# Editing a minibinder against an anti-anti-sigma factor

The target is an anti-anti-sigma factor from Intrasporangiaceae.

Target sequence: MAQWGGGLVTMTVHERDDGAVVRLGGRLDRRSAADVRAAVGDLLLEAGRPVLLDLEETVIGDSTALGLLVELRRRAQRHGTEVRVVAADDRTVRLLLRARLGALLAAPLRSPRAAERAALDDPALAGTA

Starting binder sequence: PPDFDELEGSEVDDLIRELKGKEVTKDDIVRLYLAAYRETKDPELAIATTEFVLEKFFGIVLN

In silico complex, binder last:
């Protein structure tokens, strides 16, 4: 049985045609980061395929969590593959962009509600529906 | 934007706050690495965290 920091982060893995989707649930921070690095690293080595991070239920908790994402990308590059974020909530997307980690974000990203963001950004045009 | 202020609770984040607005010395870089290492016991993670912090918060790129 895999252990994830006493319930700090949960991890599930399922396969897609373009890589292994790793869904992280909970708080990613200094307490969980090393365990997540080890688990994702094993997936990178075993499969030799991209890892696709689903962070929609993940809270980025500290700078160590951001360091983890940097290290995972470096590790994937060393092994001739990649790590991408394929889903994230608006807070996480904004944090990654401001941290200059936008290269991690898949294009297209399954981000929450581009249409809802457009409505919020232009309430007068949206007719305040 | 205050989102980076939400990153707290670690020795690394405490050091970032201590060093904001100051010139970062080589001793401070060692302090960042050791803080990241103590919290994770993972040298690759500690290096990546230190380099990320230096670049993002202090504009320092290590080669």
């Amino acid at each position: 049985m895999a252990q994830w920091g006493g319930g700090l982060v949960t991890m599930t893995v399922h396969e897609r045609d373009d890589g292994a989707v790793v869904r992280l649930g909970g708080r990613l921070d200094r307490r969980s980061a090393a365990d997540v690095r080890a688990a994702v690293g094993d997936l990178l080595l075993e499969a030799g395929r991209p890892v696709l991070l689903d962070l929609e239920e993940t809270v980025i908790g500290d700078s160590t969590a951001l360091g983890l994402l940097v290290e995972l990308r470096r590790r994937a590059q060393r092994h001739g593959t990649e790590v991408r974020v394929v889903a994230a909530d608006d807070r996480t997307v904004r944090l990654l962009l401001r941290a200059r980690l936008g290269a991690l974000l898949a294009a297209p990203l399954r981000s929450p509600r581009a249409a809802e963001r457009a409505a919020l950004d232009d309430p007068a045009l949206a007719g305040t529906a | 934007p205050p989102d980076f202020d939400e990153l707290e609770g670690s020795e690394v984040d405490d050091l970032i706050r201590e060093l904001k607005g100051k010139e970062v010395t080589k001793d401070d870089i060692v302090r960042l690495y050791l803080a990241a290492y103590r919290e994770t016991k993972d040298p690759e993670l500690a290096i990546a965290t230190t380099e990320f912090v230096l670049e993002k918060f202090f504009g320092i790129v290590l080669n």

Every structure and outcome described here is computed, not measured.

## Mutant 1: L45->I

Binder L45, in helix 3, rests against target A33, A34, T64 and L68. The edit is computed to be strongly favorable, and this mutant becomes the incumbent. I45 keeps the alanines and L68 and reaches target R37, while binder T40 and T49 take over the contact with target T64. The β-branched side chain probably fits this largely nonpolar patch better.

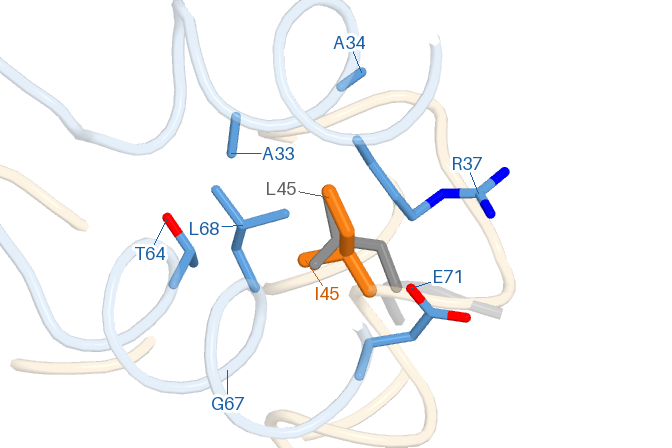
L45->I near target A33, A34, R37 and L68, with the old side chain gray, the new one orange and target residues blue. Here and below, any dashes link polar atoms that lie close in one sampled model; the discussion ignores those that don't recur across predictions.

## Mutant 2: E51->L

Binder E51, also in helix 3, forms a salt bridge with target R74. Its replacement is computed to be unfavorable. Leucine only grazes the arginine, and the lost charge pairing is the likely cost.

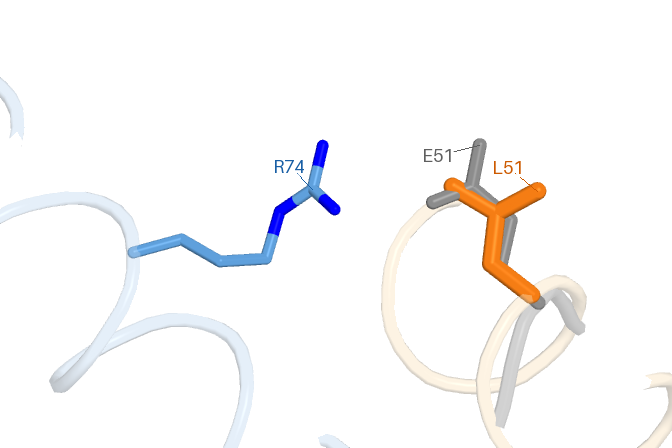
E51->L beside target R74.

## Mutant 3: T49->A + K56->Q

In helix 3, binder T49 touches target T64. Binder K56 hydrogen-bonds to the backbone of target R98, contacts A99 and lies near the like-charged R100. The pair is computed to be unfavorable. A49 makes little contact, binder T40 also leaves target T64, and Q56 lies against target A99 and R100 without the hydrogen bond. Either edit could be responsible.

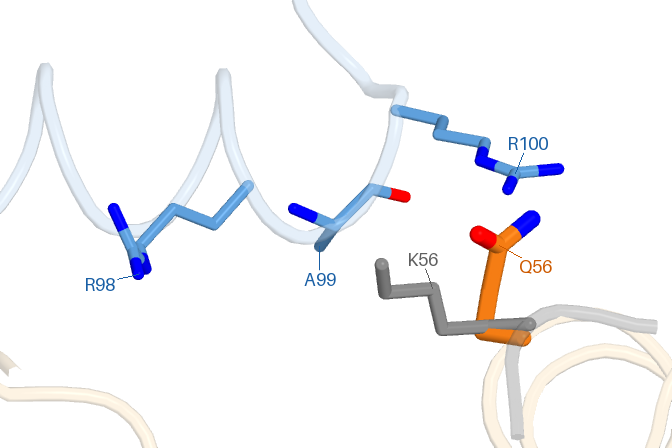
K56->Q beside target R98, A99 and R100.

## Mutant 4: E39->L + I45->A + T49->Y

Binder E39, in helix 2, pairs with target R30, I45 covers the patch around target A33, and T49 meets target T64. This combination is computed to be strongly unfavorable, and no reliable binding arrangement emerges. Lost charge, a shrunken nonpolar anchor and a crowding ring are all plausible causes.

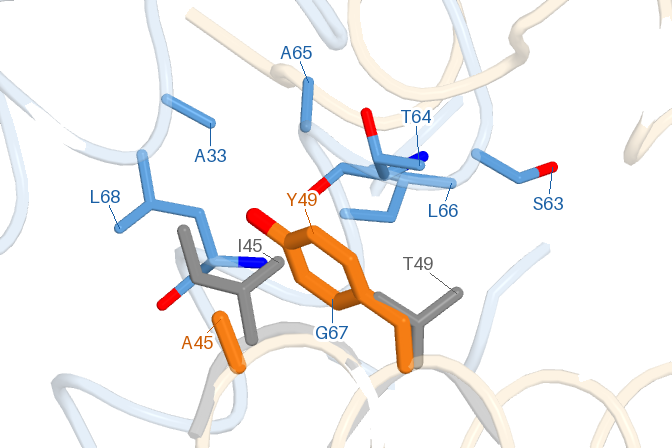
I45->A + T49->Y, overlaid on the incumbent's pose, near target A33, T64 and L68.

## Mutant 5: F4->H + E44->L + E51->L

Binder F4, in the N-terminal loop, leans on target L95, R98 and A99. In helix 3, E44 touches target R37 and the like-charged E71, while E51 pairs with target R74. Together the edits are computed to be unfavorable. H4 holds no lasting contact, L44 keeps its neighbors without the repulsion, and L51 again loses the salt bridge. Any benefit at position 44 is hidden.

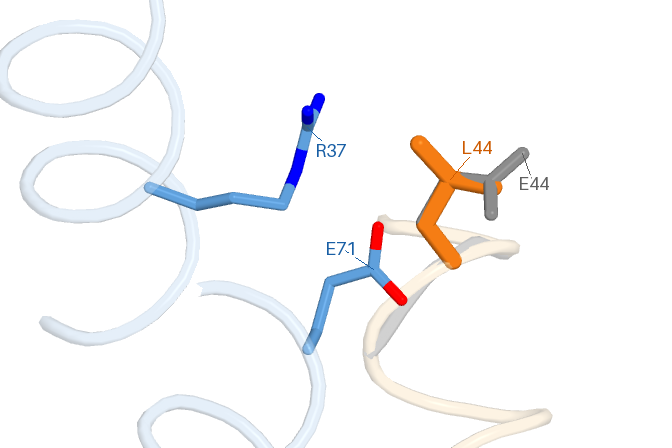
E44->L beside target R37 and E71.

## Mutant 6: G9->D + I45->F

Binder G9, in the N-terminal loop, hydrogen-bonds through its backbone to target R30, and I45 sits against target A33, A34, R37 and L68. The result is computed to be strongly unfavorable, with no trustworthy model of the complex. Phenylalanine may be too bulky, or the loop may need glycine's flexibility.

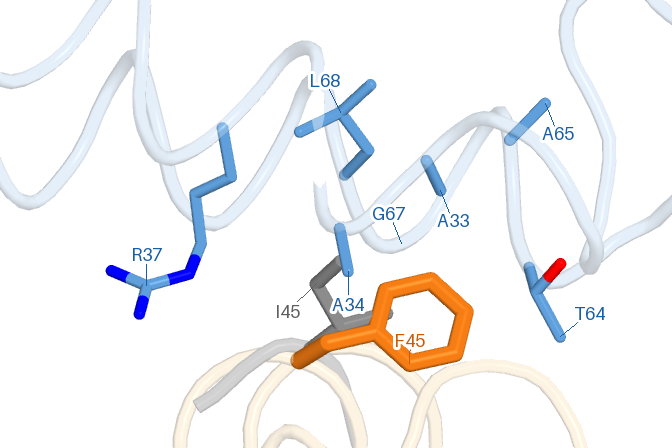
I45->F, overlaid on the incumbent's pose, near target A33, A34, R37 and L68.

## Mutant 7: E23->K + P43->K + K56->Q

Binder E23, in a loop, and P43, in helix 3, have no persistent target contacts, whereas K56 lies by target R98, A99 and R100. The set is computed to be favorable, and all three edits enter the incumbent. Neither new lysine engages the target. Q56 rests against target R100, and binder E8 gains a backbone hydrogen bond with target G61. Relieved charge repulsion may help, but K56->Q also appeared in unfavorable mutant 3, and its own effect is not isolated.

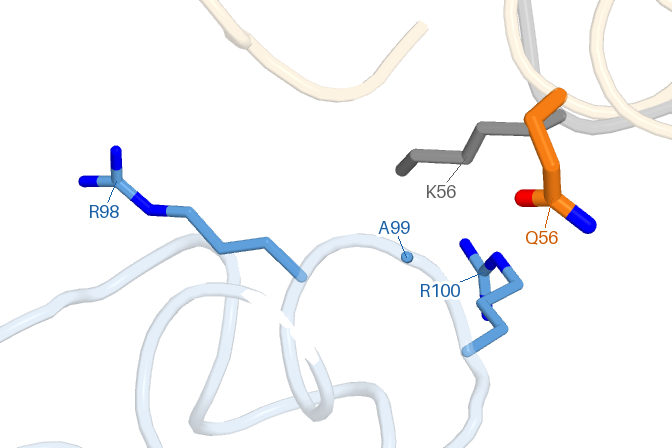
K56->Q near target R98, A99 and R100.

## Mutant 8: S10->K + D13->N + E39->Y

Binder S10, in the loop, and D13, in helix 1, both touch target D62. D13 also hydrogen-bonds to the backbone and side chain of target S63, and E39 pairs with target R30. These edits are computed to be strongly unfavorable. K10 disengages, N13 loses the bond to the target backbone, and Y39 touches target R30 without a salt bridge. The polar network seems to have unravelled, though no single edit can be blamed.

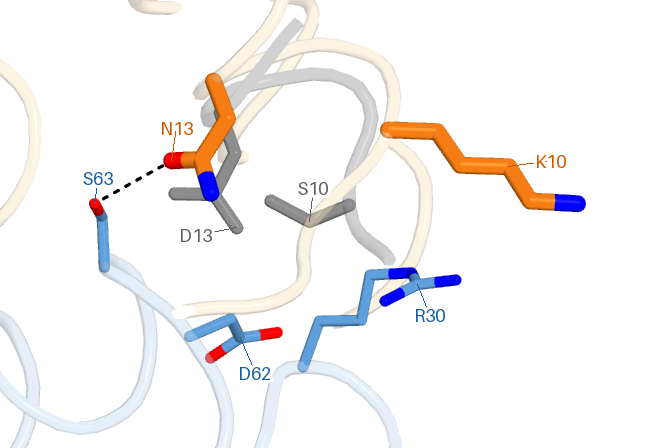
S10->K + D13->N near target R30, D62 and S63.

## Mutant 9: E8->D

Binder E8 makes backbone hydrogen bonds with target R27 and G61. Shortening it is computed to be neutral, so the incumbent stays. D8 retains only the bond to target G61, suggesting that the other contributes little.

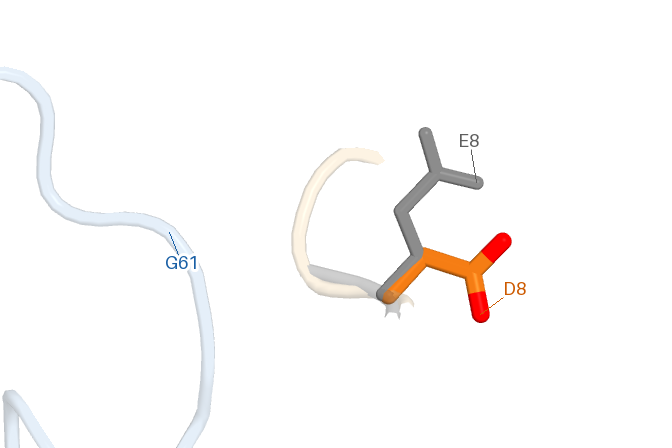
E8->D beside target G61.

## Mutant 10: L7->F

Binder L7, in the loop, nestles against target I60, D62 and L95. The larger residue is computed to be neutral and is not kept. F7 additionally reaches target G61, S63 and L66, but binder E8 loses its bond to target G61, and binder T40 and T49 leave target T64. Gains and losses appear to cancel.

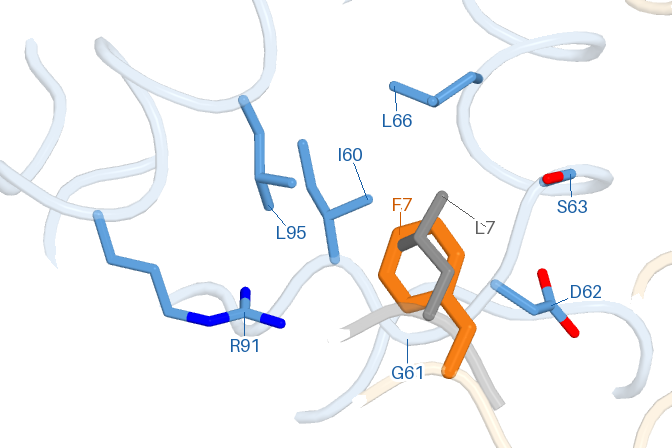
L7->F among target I60, D62, L66 and L95.

## Mutant 11: L7->F + E8->D + K41->G

Binder L7 and E8 lie by target I60, G61 and D62, with E8 also reaching R27, while loop residue K41 has no stable target contact. This mutant is computed to be neutral and is set aside. F7 again spreads to target L66, and G41 stays clear of the target. D8 forms salt bridges with target R27 and R30 but approaches the acidic D29 and D62, which may offset the attraction.

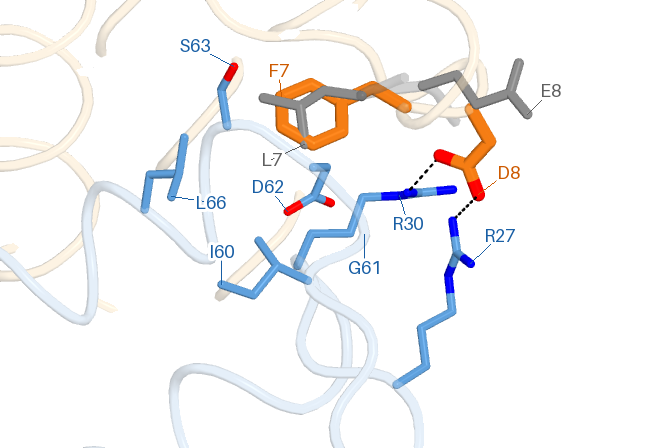
L7->F + E8->D near target R27, R30, D62 and L66.

## Mutant 12: F4->L + E8->D

Binder F4 touches target L95 and A99, and E8 bonds to target R27 and G61. The pair is computed to be favorable and gives the new incumbent. D8 forms a salt bridge with target R27 and keeps the G61 bond. L4 makes no lasting contact, but binder P1 now hydrogen-bonds to target R98, and binder P2 reaches target L66. Because E8->D alone was neutral, F4->L seems necessary for the gain, perhaps by letting the N-terminus resettle.

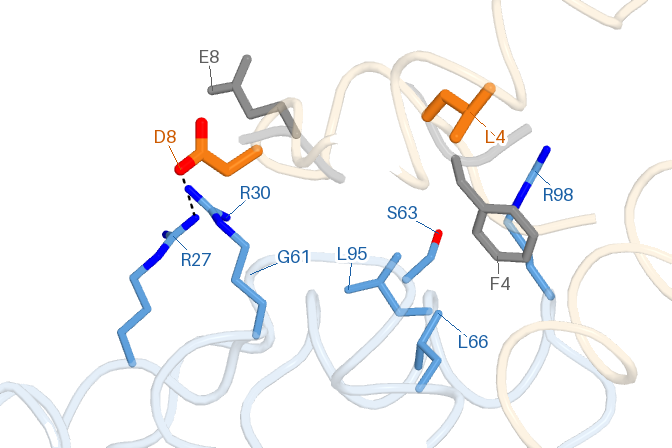
F4->L + E8->D near target R27, G61, L66, L95 and R98.

## Mutant 13: P1->W + D8->G

Binder P1 makes a backbone hydrogen bond to target R98, and D8 pairs with target R27. Changing both is computed to be unfavorable. W1 finds no stable partner, G8 keeps only the backbone bond with target G61, and binder P2 leaves target L66 and A99. The lost salt bridge and the shifted terminus may both contribute.

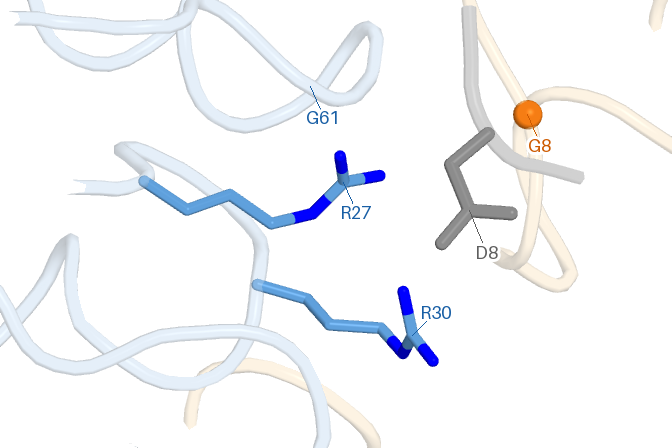
D8->G near target R27, R30 and G61.

## Mutant 14: P2->Y + V12->N + V53->Q

Binder P2 lies against target L66, R98 and A99. V12, in helix 1, touches target T64, and V53, in helix 3, skims target S63. The edits are computed to be neutral overall and are not retained. Y2 and Q53 both hydrogen-bond to target S63, and Y2 also reaches target L95. N12 makes little contact, however, and binder S10 leaves target R30 and D62, possibly cancelling those gains.

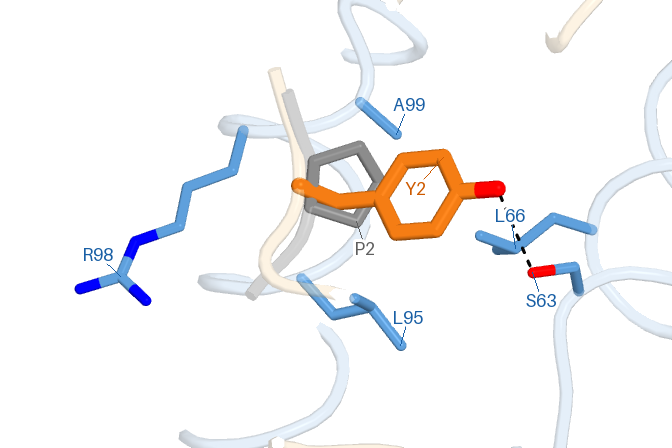
P2->Y among target S63, L66, L95, R98 and A99.

## Mutant 15: P2->S + D13->E + T49->N

Binder P2 covers target L66, R98 and A99, D13 bonds to target S63, and T49 touches target T64. This trio is computed to be strongly unfavorable. S2 and N49 only brush the target, and E13 loses its hydrogen bonds. As in mutant 8, aspartate's exact geometry may matter, although the accompanying edits prevent a firm conclusion.

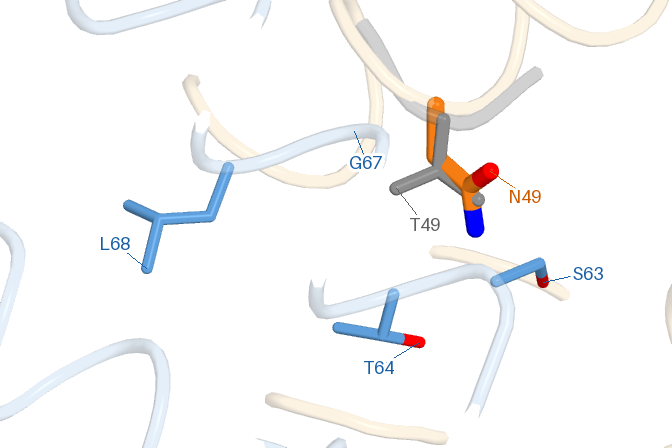
T49->N near target S63, T64, G67 and L68.

## Mutant 16: E6->M

Binder E6, in the loop, forms a backbone hydrogen bond to target R91 and a salt bridge with target R94. Methionine is computed to be neutral, leaving the incumbent in place. M6 keeps the backbone bond and lies along target R91 and L95. The salt bridge therefore seems replaceable.

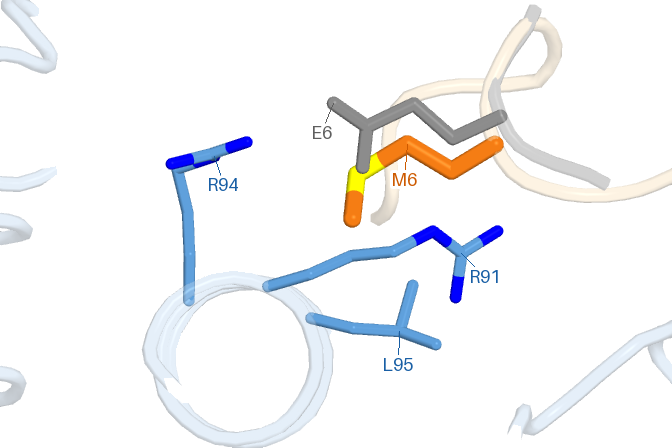
E6->M beside target R91, R94 and L95.

## Mutant 17: L4->V + E51->N

Binder L4 has no persistent target contact, and E51 pairs with target R74. The double edit is computed to be unfavorable. Neither new residue engages the target, and binder V12, T40 and T49 all leave target T64. Losing the salt bridge is the likeliest cause, consistent with mutants 2 and 5.

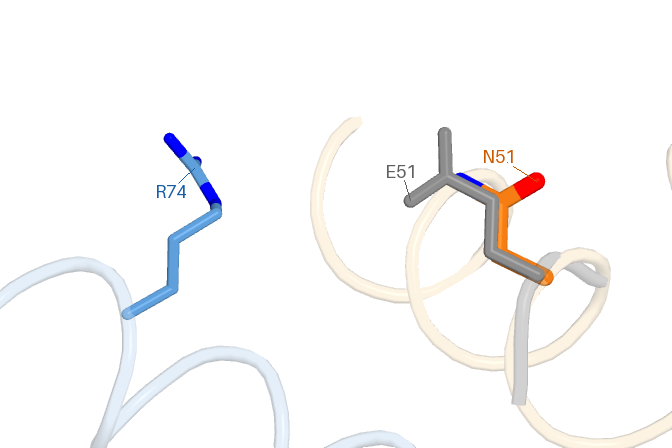
E51->N beside target R74.

## Mutant 18: E6->Q

Binder E6 engages target R91 through its backbone and target R94 through its charge. The amide is computed to be neutral and is not adopted. Q6 preserves the backbone bond and touches target R91, again suggesting that the charge is dispensable.

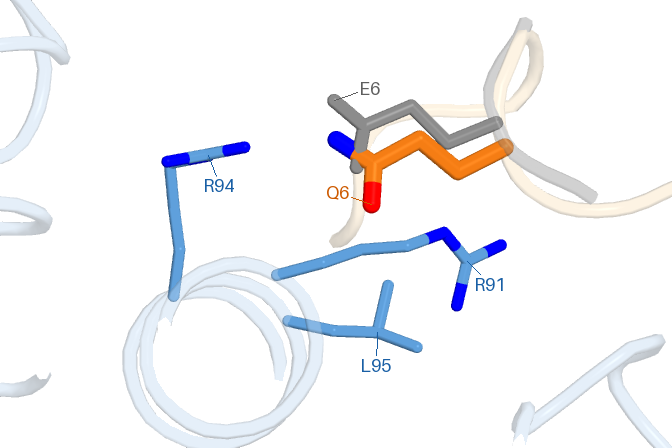
E6->Q beside target R91, R94 and L95.

## What the target wants

The best design is mutant 12, which carries F4->L + E8->D + E23->K + P43->K + L45->I + K56->Q. It is computed to be much more favorable than the start, with a confidently predicted interface.

Final binder sequence: PPDLDELDGSEVDDLIRELKGKKVTKDDIVRLYLAAYRETKDKEIAIATTEFVLEQFFGIVLN

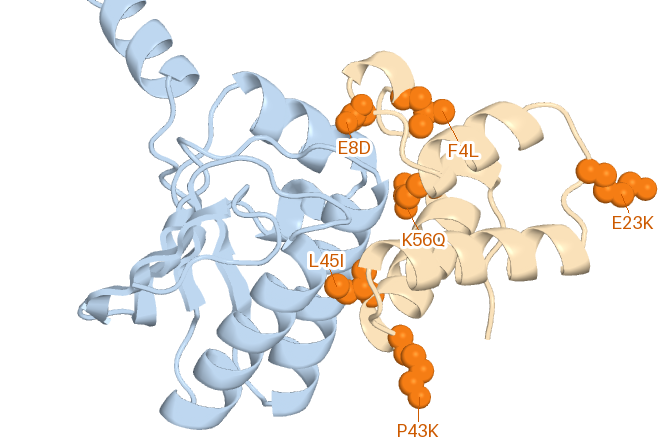
The final complex, with the target pale blue, the binder pale orange and side chains that differ from the start as orange spheres.

The predictions favor a nonpolar center on helix 3. Binder position 45 prefers isoleucine to leucine against target A33, A34 and L68, while binder F52, never edited, covers target L66, V70 and A99. Small binder side chains, V12, T40 and T49, surround target T64.

Around this center, the predictions favor acids facing the target's arginines. The clearest case is binder E51 with target R74. Binder D8 with target R27 and binder E39 with target R30 have less direct support, and the pairing of binder D42 with target R37 is untested. Binder D13 appears well suited to hydrogen-bond with target S63, and uncharged Q56 is a reasonable neighbor for target R100.

The N-terminal loop is more tolerant, accepting methionine or glutamine at binder position 6 and phenylalanine at 7 without a predicted gain. Above all, the predictions argue against removing the charge at 51. Replacing D13, E39 or T49, or resizing I45, also looks risky, although those edits were only tried in combinations.